Student: The target is the RpiR family transcriptional regulator from Hyphomicrobiales.
Target sequence: MSVLERVQQAAETLTPSERQLVKQLIANPRDIALATASELASRVGVHEATASRLARKLGYPSYSGFRNAIQQEFIVKTDPAVRVRNTLDQTTSGDLLADLIGREIEALTALPRYVDMARLSEAARVLLDARRIFVFARGNAEALGVQVERRLRRMGLQVFALRGDARDSAEQVLAMEKGDALIGCVFRRQPKLYAPLLDHVRAVGAKSIIIAGSIGPSLAPKSDHLLFAPRSGSQEGFQTLTVPMAIANALVLAMAAEDKRGALEKLETLGQLIAAFEG
Starting binder sequence: MNEMEQMQELLITYLFDPSEEAKRAALRGMDALQAYVDRNGFSKADGEEQGYREKFFASMRRLLRRLRQ

Predicted structure:
């Protein structure tokens, strides 16, 4: 639900001070996207708590959540000022490395709340049993897609990355059938190709696995297996692939645990091939 | 641009004092803004400001689309 839709639905309940903040939002969305609650309240001439109350009335958990939604809806993704401001506003010590590390540790510590061994084992069995594995990733998710592709190939599986535009992707999945699997990586938003691709996977009787960030539960259509967790940092700041990579690594390890002898034999053969090819 | 500011004012009026008259004014204002943008584009003087205006325009149009019959 968009920020403006939330404003429309809540409009009758807003106080005069809250209405002044909404008028500022509508007049100057970029300025709101860059402001702290204190800065916004000072500009408008209202108490700082008014900004937090407005955010909650609109259905956001905090002012930061509200500002994030404004940024998502109104700000061009490549706007460097917004990204830098959000990162700097969240720095508590002035040490960017220490703050980044702390956020990564928090996100990784929380990961087991979203992905347990049962989910990992189920997805692992699908991949191990698959005749062919198709890998889907777009944009920033492509880095994870490449890593997944490489790790699965090293286990001796038949892996095909979906590359190129919509026509290329259609040609690449034309032969997909029952017994095949799709593994996809989806983080910031649902790619346009996501829905028709998953519809095709279901139509041919193949299985789908999606590694996702916080958007995972909102993806439509739903995959057969979903492995998701929030990424490190706030939604308005710089986000990394650390958590998704941990999920992917855990999945590969779960696959090795399910077929330990087979996995070890493939790795031994790979080592022998590498030695022979390098001389 | 003045056309964007006029549309913003019509939207604020509809949001906080809804009536059929305010609704029709907001819809007519959105159509006028669309026509202006089709002829003139968004300002070139501020590339990142242009991006904000495009996003906000799309958000307003999405909201007001639901009001059309």
């Amino acid at each position: 639900m968009s920020v403006l839709e939330r404003v429309q639905q809540a409009a009758e309940t807003l106080t005069p001070s809250e209405r002044q903040l909404v008028k500022q939002l509508i007049a100057n969305p970029r300025d709101i996207a860059l402001a702290t609650a204190s800065e916004l309240a000072s500009r408008v001439g209202v108490h700082e708590a008014t900004a937090s109350r407005l955010a909650r009335k609109l259905g956001y958990p905090s002012y930061s959540g509200f500002r994030n939604a404004i940024q998502q809806e109104f700000i061009v993704k490549t706007d460097p000022a917004v990204r830098v401001r959000n990162t700097l506003d969240q720095t508590t010590s002035g040490d960017l490395l220490a703050d980044l590390i702390g956020r990564e540790i928090e996100a990784l510590t929380a990961l087991p709340r979203y992905v347990d061994m049962a989910r990992l084992s189920e997805a692992a069995r699908v991949l191990l049993d698959a005749r062919r594995i198709f890998v889907f990733a777009r944009g920033n998710a492509e880095a994870l897609g490449v890593q997944v592709e490489r790790r699965l190939r090293r286990m001796g599986l038949q892996v095909f990355a979906l590359r190129g535009d919509a026509r290329d992707s259609a040609e690449q999945v034309l032969a997909m059938e029952k017994g095949d699997a799709l593994i996809g990586c989806v983080f910031r938003r649902q790619p346009k190709l996501y829905a028709p691709l998953l519809d095709h996977v279901r139509a041919v009787g193949a299985k789908s696995i999606i590694i996702a960030g916080s958007i995972g539960p909102s993806l439509a259509p739903k995959s057969d297996h979903l492995l998701f967790a929030p990424r490190s940092g706030s939604q308005e700041g710089f986000q990394t692939l650390t958590v998704p990579m941990a999920i992917a690594n855990a999945l590969v390890l779960a696959m090795a645990a399910e077929d330990k002898r087979g996995a070890l034999e493939k790795l031994e053969t790979l080592g022998q091939l590498i030695a022979a090819f390098e001389g | 641009m003045n056309e964007m500011e006029q549309m913003q004012e019509l939207l604020i009026t509809y949001l906080f004092d809804p009536s059929e008259e305010a609704k029709r004014a907001a819809l007519r204002g959105m159509d006028a803004l669309q026509a202006y943008v089709d002829r003139n584009g968004f300002s070139k003087a501020d590339g990142e400001e242009q991006g904000y205006r495009e996003k906000f325009f799309a958000s307003m149009r999405r909201l007001l689309r639901r009001l059309r019959q």
Every structure and every effect on binding discussed here is a structure-prediction model's reasonable guess, not a laboratory measurement.

Student: The first swap is Y14F, on helix 1 of the binder. Y14 makes only a slight contact with the target's Q8. What does removing its hydroxyl do?

Tutor: Predicted affinity stays about the same, so the starting design remains the best. F14 has no lasting contact with the target, and the binder settles into a slightly different modelled position. The likely reason is that Y14 had little to lose: its touch on Q8 was marginal to begin with.

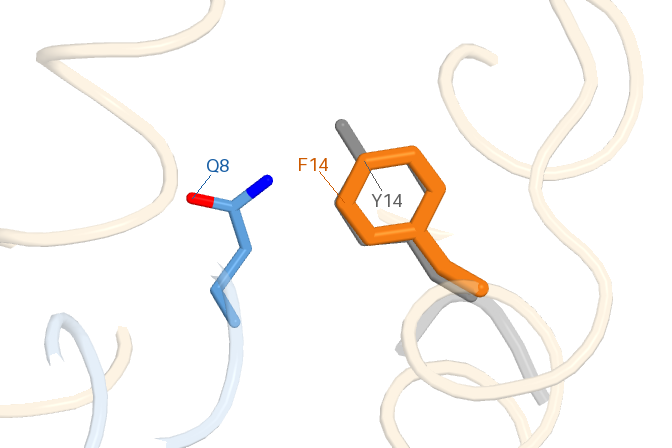
Close-up of Y14F, with the old side chain gray, the new one orange and the target's Q8 blue. Throughout, dashed lines are the polar contacts of just the one model drawn; some don't hold up in repeat predictions, and the text doesn't count them.

Student: Next is E48Q, on the binder's helix 3. E48 forms a salt bridge with the target's R30. Glutamine is nearly the same size but carries no charge. Does that matter?

Tutor: Hardly at all: computed binding neither rises nor falls noticeably, and the swap is not kept. Q48 now rests against the target's D79, the modelled position shifts, and the binder's L11 loses its contact with I26. A neutral side chain can't keep a salt bridge, so the unchanged result suggests that this bridge was adding little.

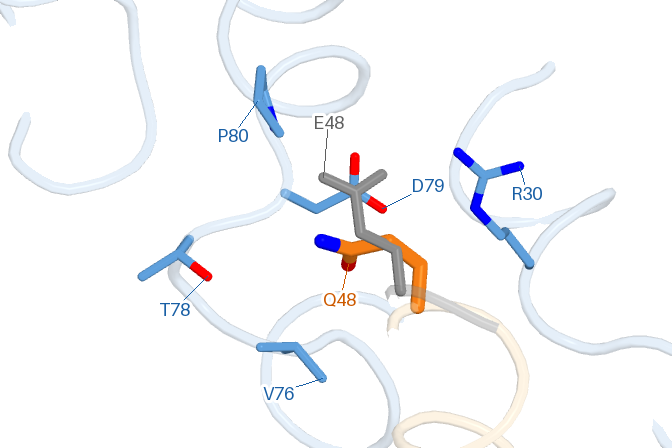
Close-up of E48Q, with the target's R30, V76, T78, D79 and P80 drawn.

Student: M60K puts a positive charge on helix 3, again in the starting design. M60 just reaches the target's L4. Could lysine do better there?

Tutor: Predicted affinity is lower, so methionine stays. The model doesn't place the lysine variant reliably enough to say what K60 touches. A plausible reason is that a charged side chain is a poor neighbor for the greasy L4.

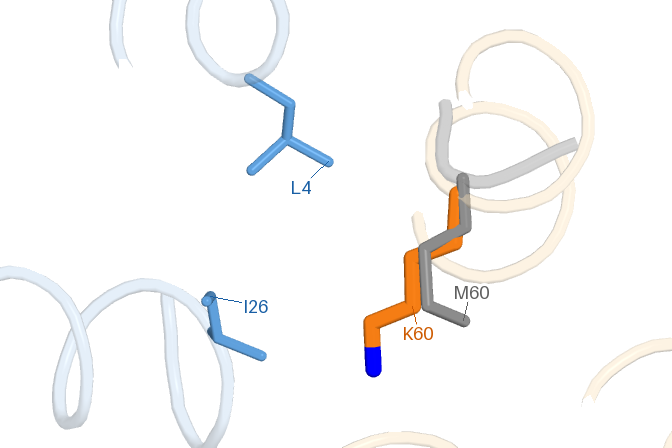
Close-up of M60K, with the target's L4 and I26 drawn.

Student: F16D looks drastic. On helix 1, F16 lies against the target's A11, L14, R19, V22 and K23, and aspartate is small and negatively charged. What happens?

Tutor: Computed binding comes out level with the starting design, which stays the best design so far. The whole modelled position shifts. The backbone of D16 hydrogen-bonds to the target's R19, as does the backbone of L15. The binder's Q8 gains a hydrogen bond to the backbone of A27 but leaves I26, E49 forms a salt bridge with R30, and Y52 loses I75. Perhaps the new polar contacts make up for the lost phenylalanine ones. That is a rearranged interface, not proof that aspartate fits where phenylalanine was.

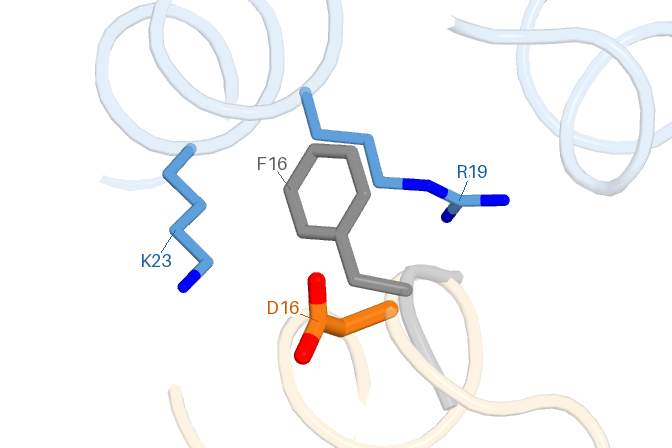
Close-up of F16D, the old binder laid onto the new pose, with the target's R19 and K23 drawn.

Student: A22E is on helix 2, where A22 has no lasting contact with the target. Can a swap there affect binding at all?

Tutor: In the model, it does: predicted affinity is far higher, and A22E is carried forward. Yet E22 doesn't touch the target either. The changes are elsewhere, as the position shifts: the binder's Q8 hydrogen-bonds to the backbone of A27, and L11 and M60 both settle against L4, while F56 loses I26. Those contacts accompany the gain, but they don't explain how a glutamate at position 22 would bring it about. The cause remains open.

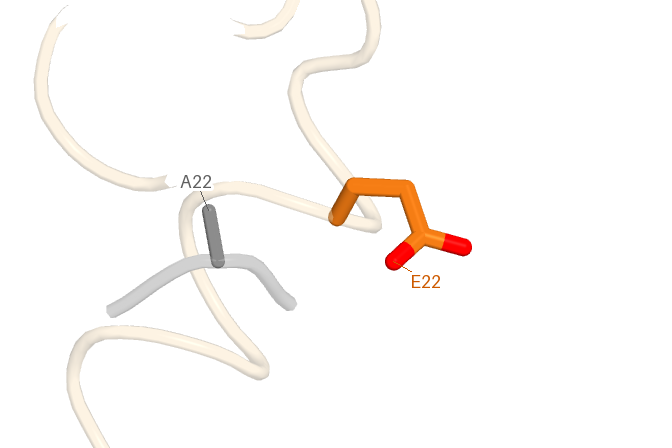
Close-up of A22E, where no target residue is close enough to be drawn.

Student: So E22 is now in the background. F56L trims an aromatic side chain on helix 3. F56 sits against the target's P29 and F74. Is leucine greasy enough to replace it?

Tutor: Not according to the prediction: computed binding goes down, and F56 is kept. L56 only grazes F74 and no longer meets P29. Nearby, Y52 loses a hydrogen bond to the backbone of R30 and S59 loses F74, though L15 gains V7. Leucine is smaller and has no aromatic ring, so it probably covers this patch less well.

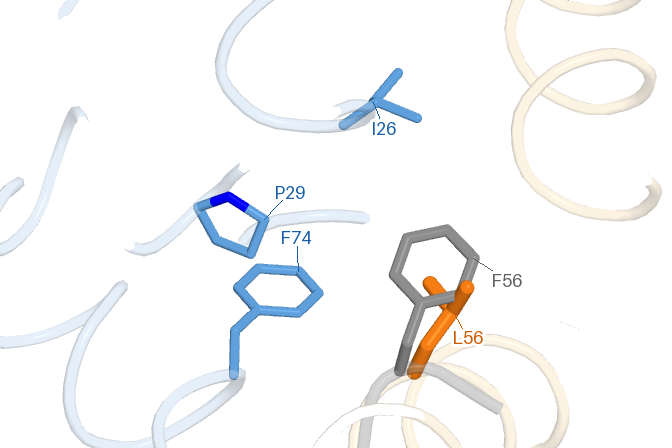
Close-up of F56L, with the target's I26, P29 and F74 drawn.

Student: I12P changes helix 1, where I12 rests on the target's K23 and I26. Proline is also nonpolar. Is that enough?

Tutor: Here predicted affinity is far lower, and isoleucine stays. The model gives no dependable placement for the variant, so no new contacts can be read from it. Proline tends to break or kink a helix, so the likely problem is damage to helix 1 itself.

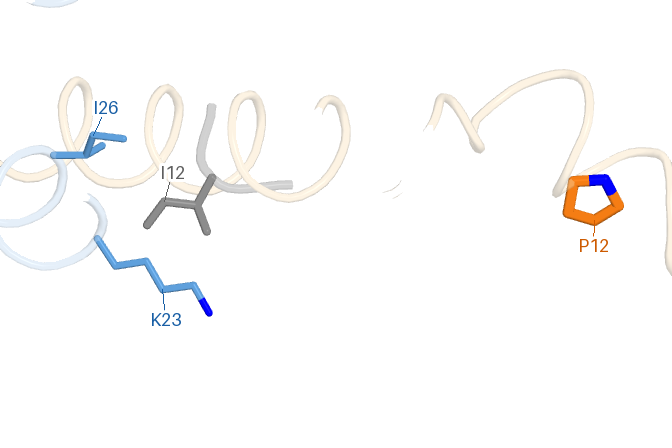
Close-up of I12P, the variant laid onto the earlier design's pose, with the target's K23 and I26 drawn.

Student: Back to position 16, now with E22 present. F16Y keeps the ring and adds a hydroxyl. F16 still touches A11, L14, R19, V22 and K23. Is that a gentle change?

Tutor: It looks gentle, but computed binding drops a long way, and F16 is retained. The model doesn't settle on a trustworthy position for Y16, so its contacts are unknown. The added hydroxyl may be unwelcome, but polarity alone can't be the rule, since aspartate was tolerated here in the starting design. The size of this drop is not really explained.

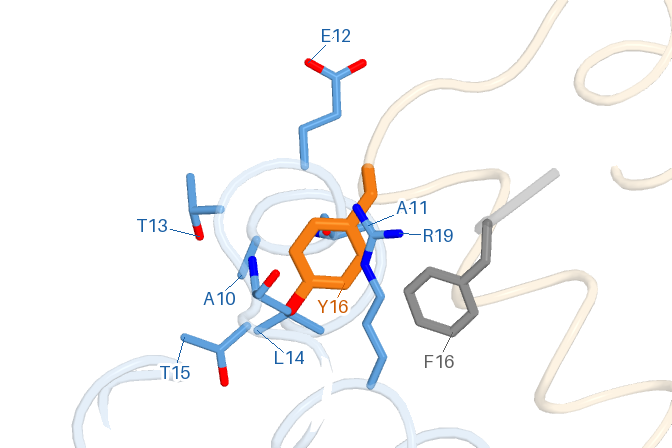
Close-up of F16Y, the variant laid onto the earlier design's pose, with the target's A10, A11, E12, T13, L14, T15 and R19 drawn.

Student: And F16M? It starts from the same phenylalanine contacts but swaps the ring for a flexible, nonpolar chain.

Tutor: This one is roughly a tie in predicted affinity, so the best design so far doesn't change. M16 still reaches R19, V22 and K23 but gives up A11 and L14. Elsewhere, K55 gains a hydrogen bond to the backbone of I75 and S59 gains L4, while Y52 loses I75. Methionine is also large and nonpolar, which probably lets it stand in for much of what phenylalanine does.

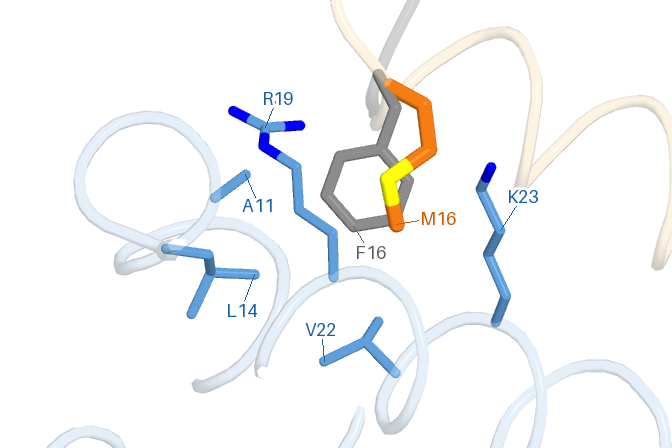
Close-up of F16M, with the target's A11, L14, R19, V22 and K23 drawn.

Student: M60L also trades one nonpolar side chain for another. In the current best design, M60 sits firmly against the target's L4. Does the shape matter?

Tutor: It seems to: computed binding goes down, and methionine stays. L60 still contacts L4, and L15 gains V7, but Y52 loses its hydrogen bond to the backbone of R30 and F56 loses P29. Since both side chains are nonpolar, the difference may lie in shape, leucine being shorter and branched.

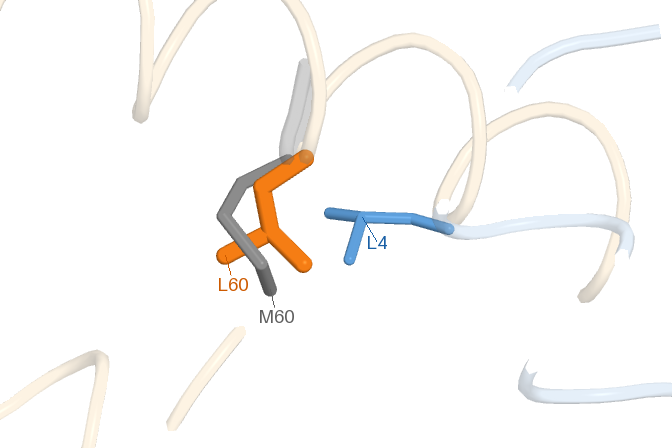
Close-up of M60L, with the target's L4 drawn.

Student: R66Y removes a charge near the end of helix 3. R66 lies against the target's E5 and forms a salt bridge with it. Can tyrosine make up for that?

Tutor: Apparently so, since predicted affinity barely moves, though with no gain the arginine stays. Y66 rests on E5 and Q9 and hydrogen-bonds to Q9, and L15 picks up V7. Tyrosine can offer both a ring and a polar hydroxyl, which may offset the lost salt bridge.

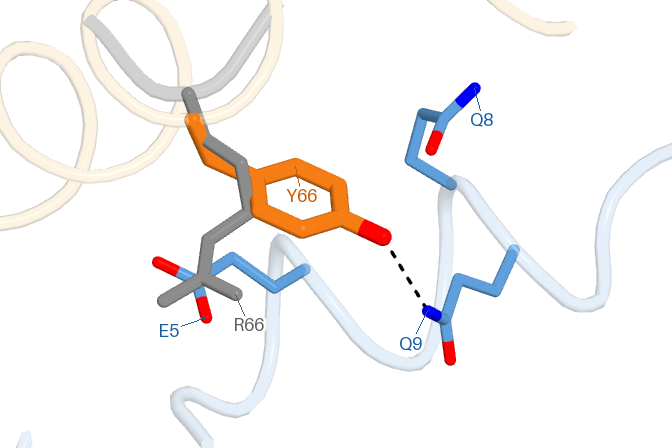
Close-up of R66Y, with the target's E5, Q8 and Q9 drawn.

Student: Position 48 again, with E48L. In the current best design, E48 no longer has a lasting contact with the target. What does a nonpolar side chain do there?

Tutor: Predicted affinity is higher, and E48L joins A22E in the best design so far. L48 lies against V76 and D79. Its neighbor Y52 gains F74, V76 and a hydrogen bond to D79, while giving up P29 and its bond to the backbone of R30. The likely reason is that leucine gives the nonpolar V76 a matching partner, which glutamate could not.

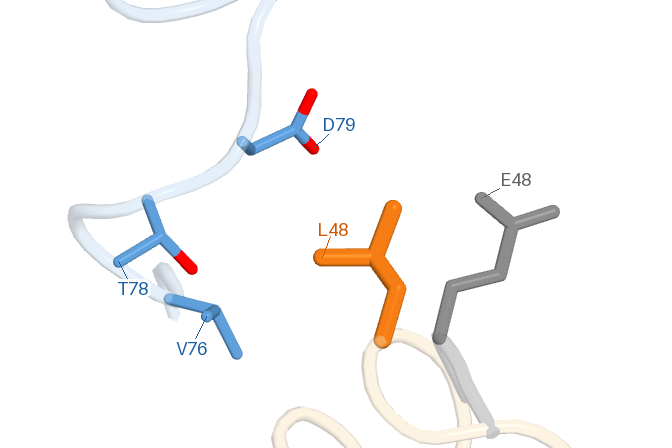
Close-up of E48L, with the target's V76, T78 and D79 drawn.

Student: With E22 and L48 both in place, L15K comes next. On helix 1, L15 touches the target's V7 and Q8. Could lysine reach further?

Tutor: The prediction is strongly against it: computed binding falls far below the best design so far, and leucine stays. K15 has no reliable modelled placement, so its contacts can't be named. Putting a charge where leucine met the nonpolar V7 is a likely cause.

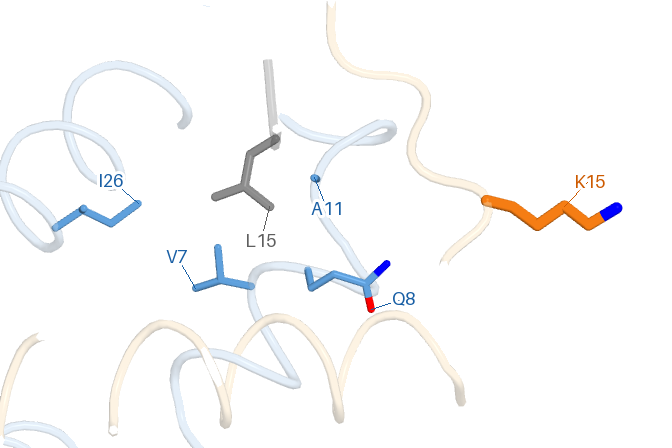
Close-up of L15K, the variant laid onto the earlier design's pose, with the target's V7, Q8, A11 and I26 drawn.

Student: L63R, on helix 3, has a possible attraction. L63 touches the target's L4, E5 and Q8, and arginine could pair with E5. Does it?

Tutor: No such pairing appears, and predicted affinity is much lower, so L63 is kept. R63 touches only L4. Around it, S59 loses L4 and F74, and M60 loses L4 as well. Arginine is long and charged, probably a poor match for a spot beside L4.

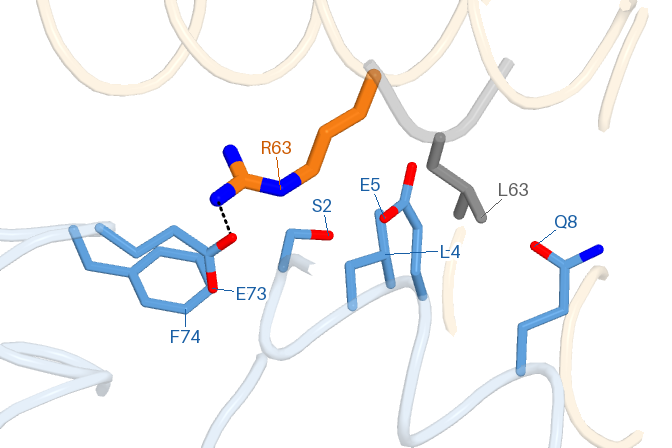
Close-up of L63R, with the target's S2, L4, E5, Q8, E73 and F74 drawn.

Student: Then Y52W, also on helix 3. Y52 touches R30, F74, I75, V76 and D79, and hydrogen-bonds to D79. Would a larger aromatic ring hold on better?

Tutor: Far from it: computed binding goes down sharply, and tyrosine stays. W52 touches only P29, and F16 loses A11. Tryptophan is bulkier and lacks tyrosine's hydroxyl, so either difference could be to blame; being aromatic is not enough here.

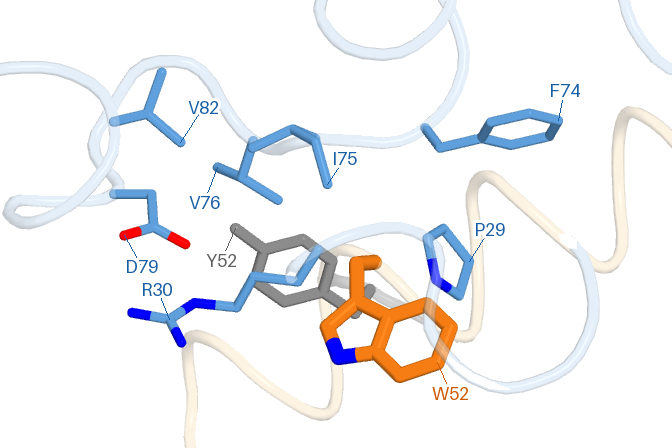
Close-up of Y52W, with the target's P29, R30, F74, I75, V76, D79 and V82 drawn.

Student: Which design ends up on top?

Tutor: The one carrying A22E and E48L, whose predicted affinity is far higher than the starting design's.
Final binder sequence: MNEMEQMQELLITYLFDPSEEEKRAALRGMDALQAYVDRNGFSKADGLEQGYREKFFASMRRLLRRLRQ

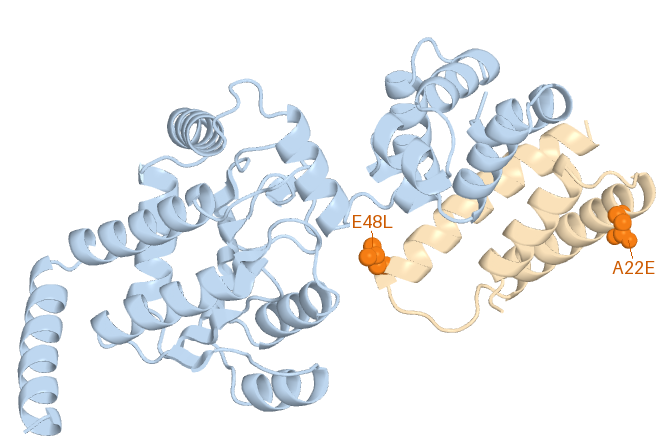
The whole final complex, with the target pale blue, the binder pale orange and the side chains that differ from the start shown as orange spheres.

Student: What does this target want from a binder?

Tutor: The predictions favor two helices with nonpolar side chains facing the target, and a few polar contacts around them.

On helix 1, keep leucine at 15, near V7, and avoid lysine there. Keep proline out of position 12, where isoleucine meets K23 and I26. Position 16 favors a large nonpolar side chain: phenylalanine and methionine score alike, while tyrosine does badly. Aspartate held level only in the starting design, with the interface rearranged.

On helix 3, methionine suits position 60 and leucine suits 63, both beside L4; a positive charge lowers predicted affinity at either. Position 56 favors phenylalanine against F74. Position 52 wants tyrosine in particular, touching F74 through D79. Position 48 gains from leucine beside V76, at least once E22 is present. Position 66, near E5, accepts arginine or tyrosine.

Position 14 seems tolerant, at least of losing its hydroxyl. Glutamate at 22 brings a large predicted gain without touching the target, so it is worth keeping, but it teaches no contact rule.